# Substitutions in a nanobody against a Myxococcia lipoprotein-sorting protein

The target is an outer membrane lipoprotein-sorting protein from Myxococcia, and the sequence used here may cover just one domain.

Target sequence: MRARIVLWVCLVATGAGAAGAEVALEPAPEGVDARAIAARVEDIFRGRTSFMEATMTITSPRLPEPRRVSFRSWDDRPEKRSFIRILAPPKDKGMGFLKLHPNLWNYIPRVERTLRVPPSMMLQSWMGSDFTNDDLVRESSQLDDYDHSLLGVDPDQAGRRAYVLEYRPHEDAPVIWGRILSWVDSESYAPLRQDFFDEAGERLREQHFADIRDVQGRPFPHSWSMTPLDKEGHETAIEIHAVRFDEDFDDAIFTKRNLTRAQVRGLGK

The binder is a 113-residue nanobody (VHH).

Starting design: QVQLVESGGGLVQPGRSLRLSCAASGYNISPKFMAWYRQAPGKQRELVASISVLGNTNYADSVKGRFTISRDNGKNTVYLQMNSLKPEDTAVYYCNVFFGRYWGQGTQVTVSS

This is the structural model for those sequences.
């Protein structure tokens, strides 16, 4: 009955070739609203607006050493627009990504071309990483495109007691995930981990969050990782150097004119 | 097979130092997020120190200024230098890779007269 259901819902994080420990979920406390938690998590990552400066480290067996990409990101959730500017390495410097829902544009300064990224490519790799275009420009919403339920409590997700939520996509949602499991610190609501499953129920990737510090009342993770479970030796990490929420942005940031500019007085050099 | 093996624990007097080591096998710890956790009897496991993929370090307030996390990629090993030890540092110390993905079996540190 209840104990049977709780005991075998949870999947633990496991490494390749290592035996993982299964974690039994405790029953969820009464009155916990799964959608409200998901809304808080989305607010923690995005605010109304967000600015971030970050470095991505891409590891794979094909690379003799990890590849690093530094960038700035502006996200405007109500207006459904996002802009990313690549800062390093020099070969990629000045590359830009402009999302004006539902369109994504990529500017490639080396050949001075702006390419529209088709909607079918939104779920493809961003910059050769284990993150997708959708992950970076936030075209889909884990709050708005999914139904949410609370599965239980993980008593020890890396030293934290965590709610375990299940997100199931709406029938028409523009996502490939059949299911997401989300671990959220039960006291602070800090996001800790997400497991992503395809429509057939196979777990395809794990995302983990660490270095959680307060930013404007948000327990914000400054280290993010993504591990595809079907690609041995692949891993991508993002380290956040600066983050600010809820600033009003100049509309000029979210334009094709800005996308193709090498430099603008007072914006960046 | 991924294995994390902690060593360097023991019984020491207050004010002394210990250096914990975590040797990894079957897994390259560069460029991974690595952490040391500790668990005292009857308490929940707590983060002590971490080192990011880019080498940024973070510490629990209770150990700042006394503990230093570092790693040696050539030896595939992460370290915790623990100076000015106090009785409240008594715990089992665990090495961790990737936020709970891989854990060592732990090494006991006891600080007492």
């Amino acid at each position: 009955m209840r104990a049977r259901i709780v005991l075998w819902v949870c999947l633990v994080a496991t490494g390749a070739g290592a035996a993982g420990a299964e974690v039994a979920l405790e029953p969820a406390p009464e009155g916990v609203d799964a959608r409200a938690i998901a809304a808080r998590v989305e607010d923690i990552f995005r605010g109304r607006t967000s600015f971030m400066e970050a470095t991505m480290t891409i590891t794979s067996p094909r690379l003799p050493e990890p590849r690093r990409v530094s960038f700035r990101s502006w996200d405007d959730r109500p207006e459904k627009r996002s802009f990313i500017r690549i800062l390093a390495p020099p070969k990629d410097k000045g590359m830009g990504f402009l999302k004006l829902h539902p369109n994504l544009w990529n500017y490639i300064p080396r050949v001075e071309r702006t390419l529209r990224v088709p909607p079918s490519m939104m779920l493809q790799s961003w910059m050769g990483s284990d993150f997708t275009n959708d992950d970076l420009v936030r075209e889909s919403s884990q709050l708005d495109d999914y139904d949410h339920s609370l599965l239980g409590v993980d008593p020890d997700q890396a030293g934290r007691r965590a709610y375990v939520l299940e997100y199931r996509p709406h029938e028409d949602a523009p996502v490939i995930w059949g299911r997401i499991l989300s671990w959220v610190d039960s006291e602070s609501y800090a996001p800790l981990r997400q497991d992503f499953f395809d429509e057939a129920g196979e777990r395809l990737r794990e995302q983990h969050f660490a270095d959680i510090r307060d930013v404007q009342g948000r327990p914000f993770p400054h280290s993010w990782s993504m591990t595809p479970l079907d690609k041995e030796g692949h891993e991508t990490a993002i380290e956040i150097h600066a983050v600010r929420f809820d600033e009003d942005f100049d509309d000029a940031i979210f334009t094709k004119r800005n996308l193709t500019r090498a430099q603008v007085r007072g914006l960046g050099k | 097979q991924v294995q994390l093996v902690e060593s360097g624990g023991g019984l020491v007097q207050p004010g002394r130092s210990l250096r914990l080591s975590c040797a990894a096998s079957g897994y390259n710890i560069s460029p991974k997020f690595m952490a040391w956790y500790r668990q005292a009897p009857g308490k929940q496991r707590e983060l002590v120190a971490s080192i990011s993929v880019l080498g940024n370090t973070n510490y629990a307030d209770s150990v700042k200024g006394r503990f230093t996390i570092s790693r040696d990629n050539g030896k595939n090993t992460v370290y915790l230098q623990m100076n000015s030890l106090k009785p409240e540092d008594t715990a089992v110390y665990y090495c961790n890779v990737f936020f709970g993905r891989y854990w060592g079996q732990g090494t006991q540190v006891t600080v007492s007269s």

Residues are numbered sequentially along each chain, without an antibody numbering scheme. All structures and outcomes here are computational predictions, not measured results.

The site is a surface of strands and neighboring loops. Its strands mix small residues (T55, T57, A210, S223, S225) with charged ones (R68, E206, E235, E239). The starting nanobody meets it with all three complementarity-determining regions (CDRs), while framework residues reach the target loop around A158. Each trial modifies the working design, meaning the best-ranked sequence so far, and is compared with it.

## Trial 1: Y27W and F33L

With Y27W and F33L in CDR1, the design ranks worse. Binder Y27 only grazes target E235, and tryptophan finds no stable contact. Binder F33 rests against target A210 and S223, which the smaller leucine hardly reaches.

The pose also shifts, making some new contacts but losing the framework's hold on target P155 and A158. A flat ring at 33 may cover its small target partners better than leucine, although either substitution could be responsible. Neither is kept.

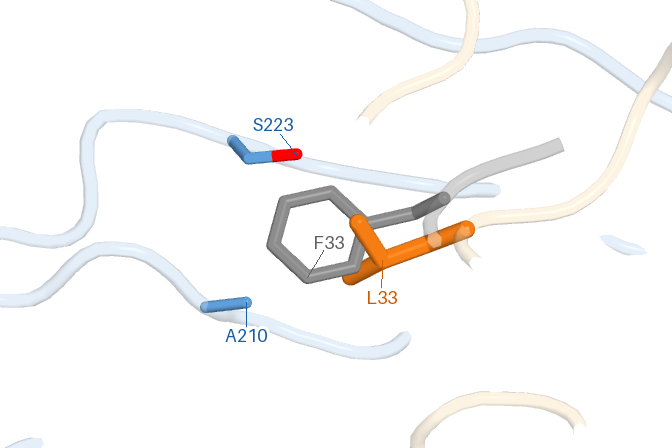
F33L near target A210 and S223, with the old side chain in gray, the new one in orange and target residues in blue. Here and below, any dashes link polar atoms that lie close in one sampled model; some don't hold up in repeat predictions, and the text doesn't count them.

## Trial 2: F99I

F99I, in CDR3, is disfavored by the calculation. The phenylalanine lies against target H208, A210 and S225. Isoleucine retains the first two, trades S225 for F209 and S223, and makes a backbone hydrogen bond to H208. These contacts do not explain the decline, a reminder that touching more residues need not mean a better fit. The working design keeps F99.

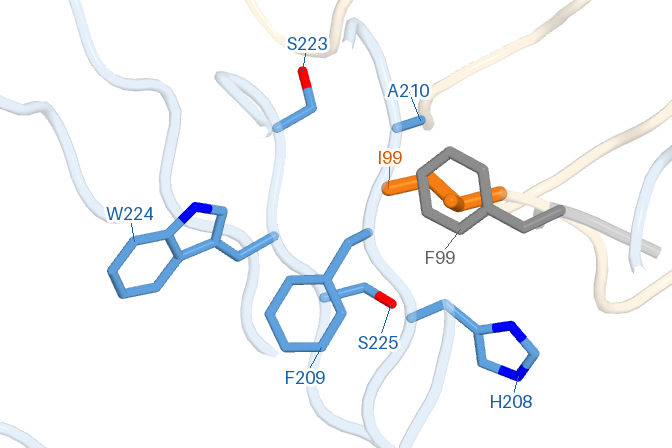
F99I with target H208, F209, A210, S223 and S225.

## Trial 3: R101H

R101H, also in CDR3, leaves the ranking essentially unchanged. Arginine forms a salt bridge with target E206, and histidine replaces it with a hydrogen bond. Since histidine is usually neutral, a full positive charge seems to add little here. The working design remains the starting sequence.

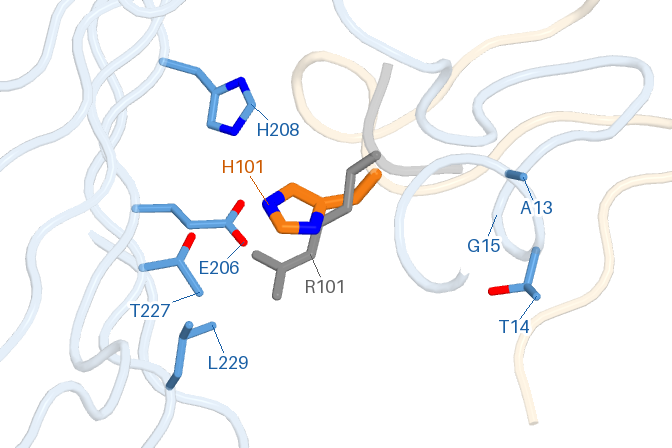
R101H beside target E206 and H208.

## Trial 4: S52N and R101Q

With S52N in CDR2 and R101Q in CDR3, the modelled interface improves. Binder S52 already hydrogen bonds to target E239, and the larger asparagine keeps a hydrogen bond while also packing against that glutamate. Binder Q101 gives up the E206 salt bridge and leans on target H208.

Nearby, binder V53 leaves target T57 for E239 and gains a backbone hydrogen bond to R68, while binder N56 loses its bond to E239. CDR2 may be better seated, but the gain cannot be assigned to one substitution. Both enter the working design.

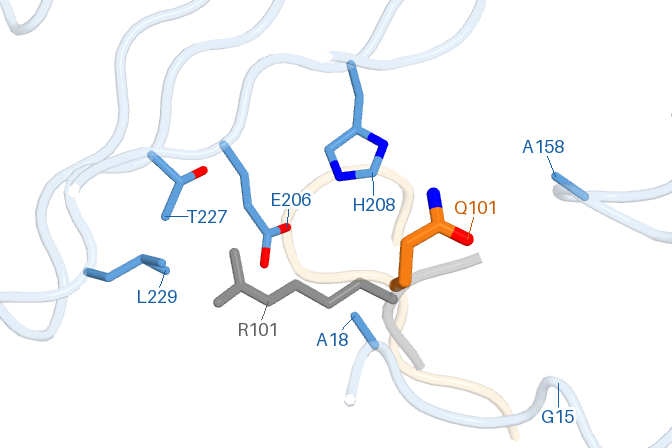
R101Q near target E206 and H208.

## Trial 5: P31A and F99L

Combining P31A in CDR1 with F99L in CDR3 gives a design that ranks far worse. Alanine preserves the contact of binder P31 with target P66. Binder F99, which by now rests only on target S225, becomes a leucine that also reaches H208, F209 and A210.

Meanwhile, binder K32 loses its salt bridge to target E235. Removing the rigid proline could loosen CDR1, or leucine could alter how the loops settle. The pair is discarded.

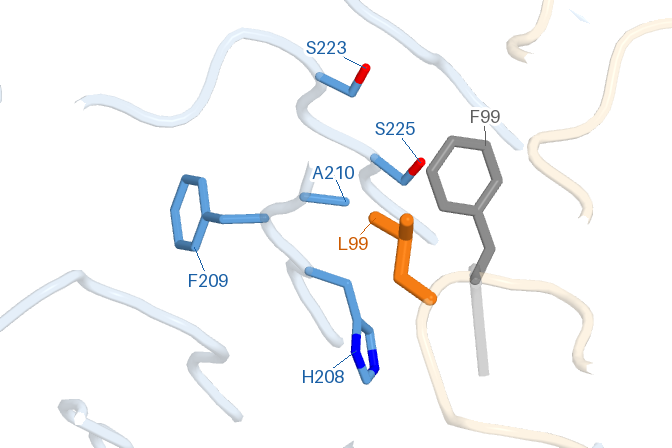
F99L near target H208, F209, A210 and S225, with the old binder laid onto the new pose.

## Trial 6: L54H

L54H, in CDR2, is strongly disfavored. Binder L54 nestles among target T55, R68 and E239, and with histidine the calculation finds no reliable binding pose. Although these target residues are polar, their side chains contain nonpolar carbon atoms against which leucine can pack. A rigid, polar ring probably matches that surface poorly. Leucine is retained.

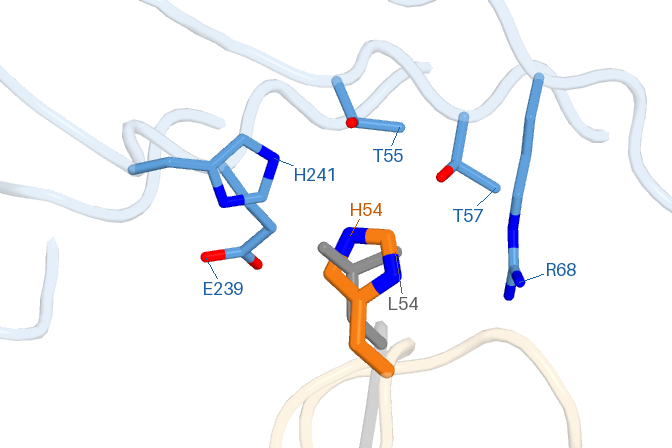
L54H among target T55, R68 and E239, with the variant laid onto the earlier design's pose.

## Trial 7: L54I

With L54I, the modelled interface deteriorates sharply. Of leucine's three target partners, isoleucine keeps E239 and loses T55 and R68. The two side chains have the same size and similar hydrophobicity, but isoleucine branches closer to the backbone. This suggests that shape matters here as well as nonpolar character. The substitution is rejected.

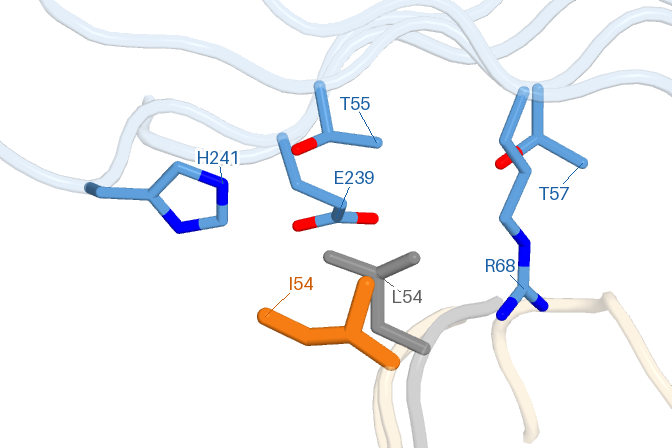
L54I with target T55, R68 and E239.

## Trial 8: K32E and L54H

K32E in CDR1, together with L54H, ranks far worse. No dependable pose emerges, so the new contacts are unknown. Binder K32 normally forms a salt bridge with target E235, and glutamate would be expected to repel that partner. However, L54H has already had this effect alone, so the trial cannot reveal the cost of reversing the charge. Both are dropped.

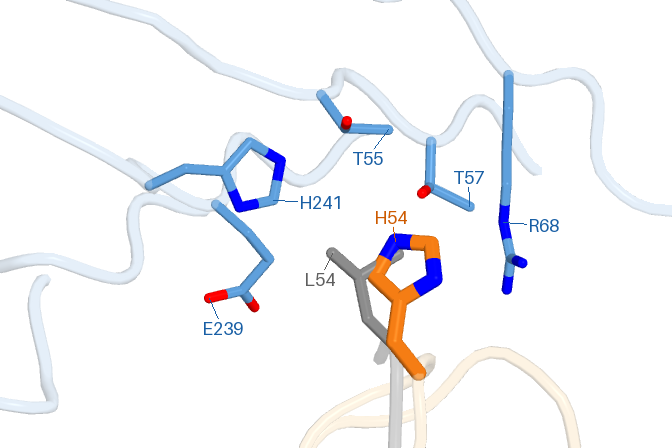
L54H near target T55, R68 and E239, with the double variant laid onto the earlier design's pose.

## Trial 9: L54S

L54S is heavily disfavored by the calculation. Again, the nanobody has no convincing placement on the target. Serine is small and polar, and presumably cannot fill the space that leucine occupies between target T55, R68 and E239. The working design is unchanged.

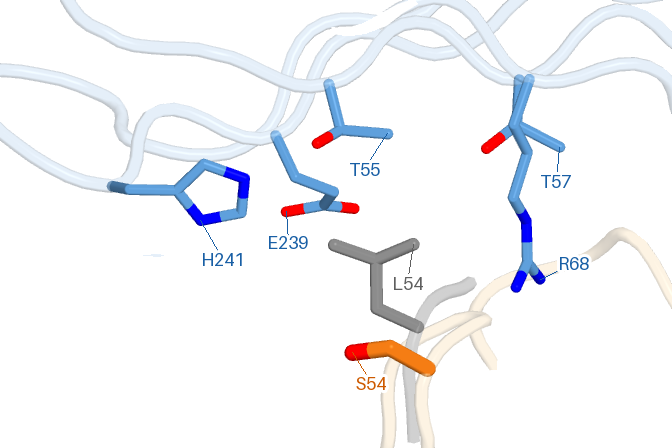
L54S beside target T55, R68 and E239, with the variant laid onto the earlier design's pose.

## Trial 10: F99A

With F99A, the design ranks far better. Phenylalanine's contact with target S225 gives way to an alanine contact with E235. Neighboring binder F98 gains target S223 and W224, so that it now spans H208, F209, A210, S223, W224 and S225. Binder K32 also gains target T59, while binder N58 loses its hydrogen bond to D211.

A plausible reading is that a small residue at 99 leaves room for F98 to settle across the strands. That would fit the earlier results with isoleucine and leucine, which remain bulky and occupy much of the same patch. F99A joins the working design.

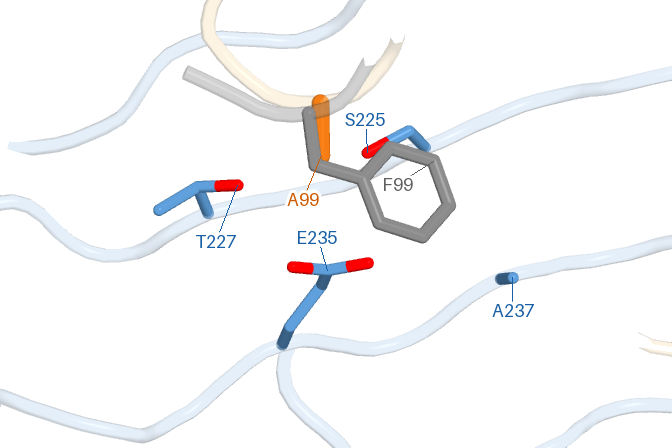
F99A near target S225, T227, E235 and A237.

## Trial 11: L54S and F98L

Pairing L54S with F98L in CDR3 makes the modelled interface deteriorate severely. The nanobody adopts a different pose. Binder S54 hydrogen bonds to target E206 and H208, away from leucine's usual partners. Binder L98 abandons the phenylalanine's patch for target T57, T59, P66, E235 and A237.

These new contacts evidently do not replace the old arrangement. Because L54S was already damaging alone, the effect of F98L remains uncertain. Neither is carried forward.

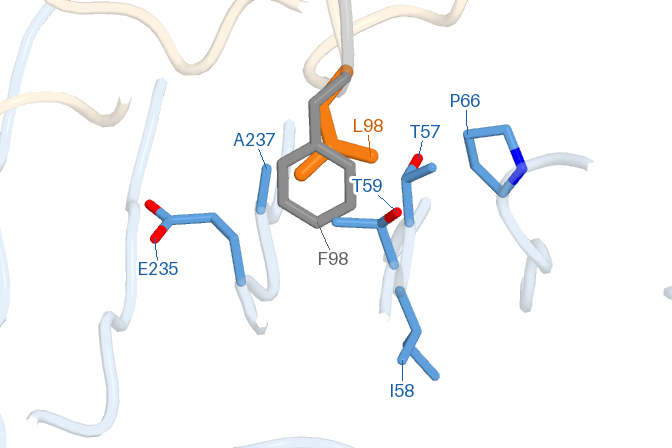
F98L near target T57, T59, P66, E235 and A237, with the old binder laid onto the new pose.

## Trial 12: V53A and L54I

V53A and L54I, adjacent in CDR2, are strongly disfavored together. Binder V53 packs against target A237 and E239, and its backbone hydrogen bonds to R68. Alanine keeps only the E239 contact. Binder I54 loses all of leucine's partners and meets target H241 instead.

The loop appears to lose its grip around R68, though L54I alone may be enough to explain the decline. Both original residues stay.

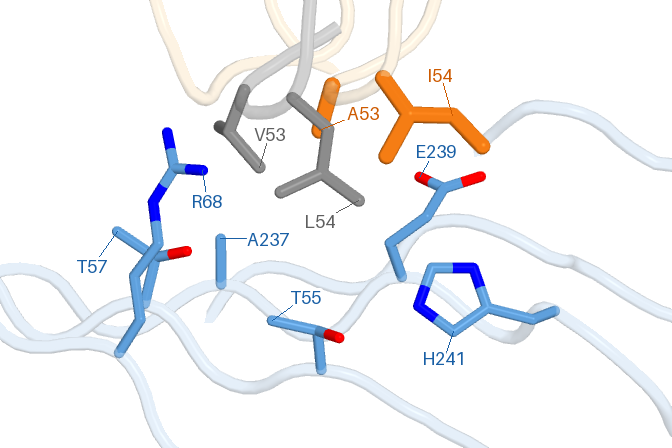
V53A and L54I with target T55, R68, A237, E239 and H241.

## Trial 13: L54F and F98M

The variant carrying L54F and F98M ranks far worse. It yields no trustworthy pose. Phenylalanine at binder position 54 may be too bulky for the space by target T55 and R68, while flexible methionine at 98 lacks the flat ring that covers the patch around target A210. Their effects cannot be separated, and both are set aside.

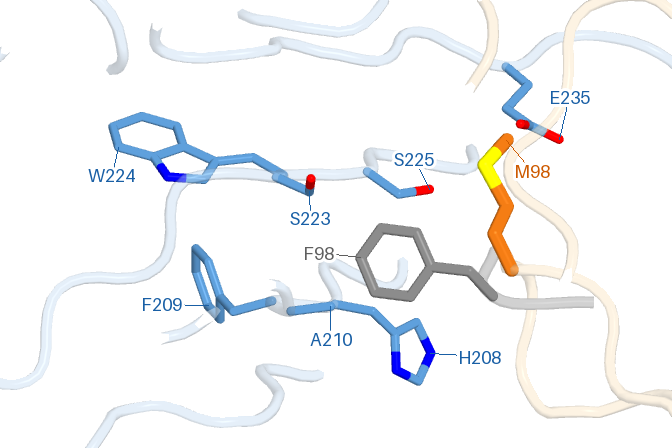
F98M near target H208, A210, S223 and S225, with the variant laid onto the earlier design's pose.

## Trial 14: K32Y

K32Y is disfavored by a wide margin. Lysine contacts target T59 and E235 and pairs its charge with the latter, whereas the tyrosine variant cannot be placed with confidence. This single substitution suggests that the position needs lysine's positive charge, its slender shape, or both. K32 is kept.

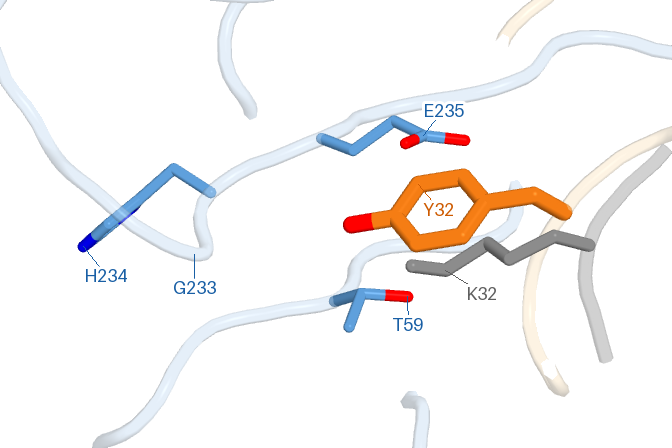
K32Y beside target T59 and E235, with the variant laid onto the earlier design's pose.

## Trial 15: F33R

F33R ranks far worse. In the working design, binder F33 lies against target S223, and with arginine no credible pose is found. A long, charged side chain is probably a poor replacement for an aromatic ring on this small, uncharged residue, even with glutamates elsewhere in the site. Phenylalanine remains.

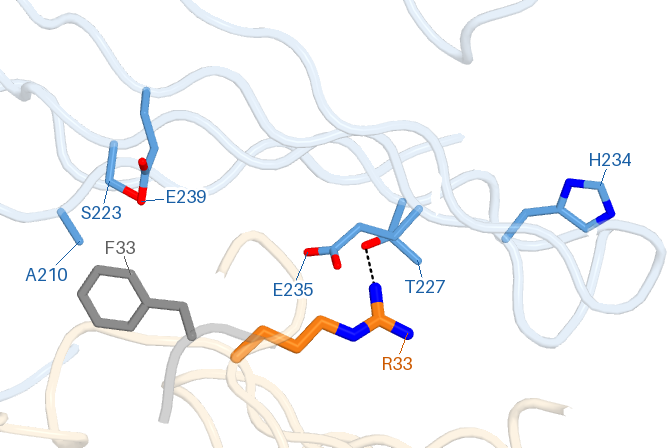
F33R with target A210, S223, E235 and E239.

## What this target wants from a binder

The best design overall comes from trial 10 and carries S52N, F99A and R101Q. It ranks far better than the start, and its interface is predicted with confidence.

Final design: QVQLVESGGGLVQPGRSLRLSCAASGYNISPKFMAWYRQAPGKQRELVASINVLGNTNYADSVKGRFTISRDNGKNTVYLQMNSLKPEDTAVYYCNVFAGQYWGQGTQVTVSS

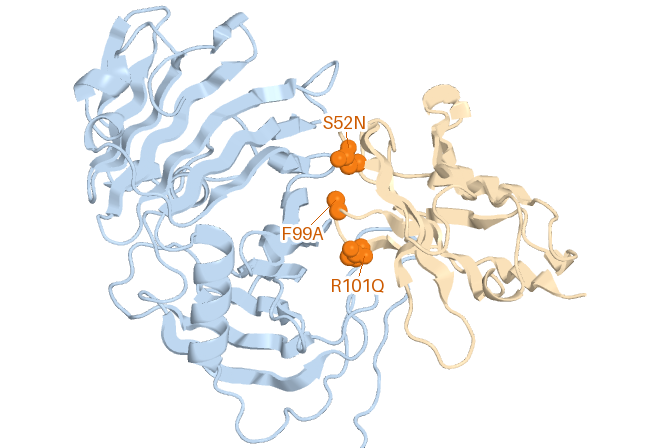
The final complex, with the target in pale blue, the binder in pale orange and side chains that differ from the start as orange spheres.

In CDR2, the predictions favor leucine at binder position 54, fitted against target T55, R68 and E239. Histidine, isoleucine and serine are each strongly disfavored alone. Beside it, binder N52 hydrogen bonds to E239 and the backbone of V53 bonds to R68, though neither position was varied alone.

In CDR3, they favor a small alanine at 99 next to F98, whose ring covers the strands around target A210 and S223. The case for F98 rests mainly on its contacts, since its replacements always came with changes at 54. Position 101 accepts neutral polar residues, and its salt bridge to target E206 appears dispensable.

In CDR1, they favor lysine at 32 opposite target E235 and phenylalanine at 33 against target S223. The predictions argue against reshaping L54, keeping bulk at 99, replacing the lysine at 32 with tyrosine, or putting arginine at 33.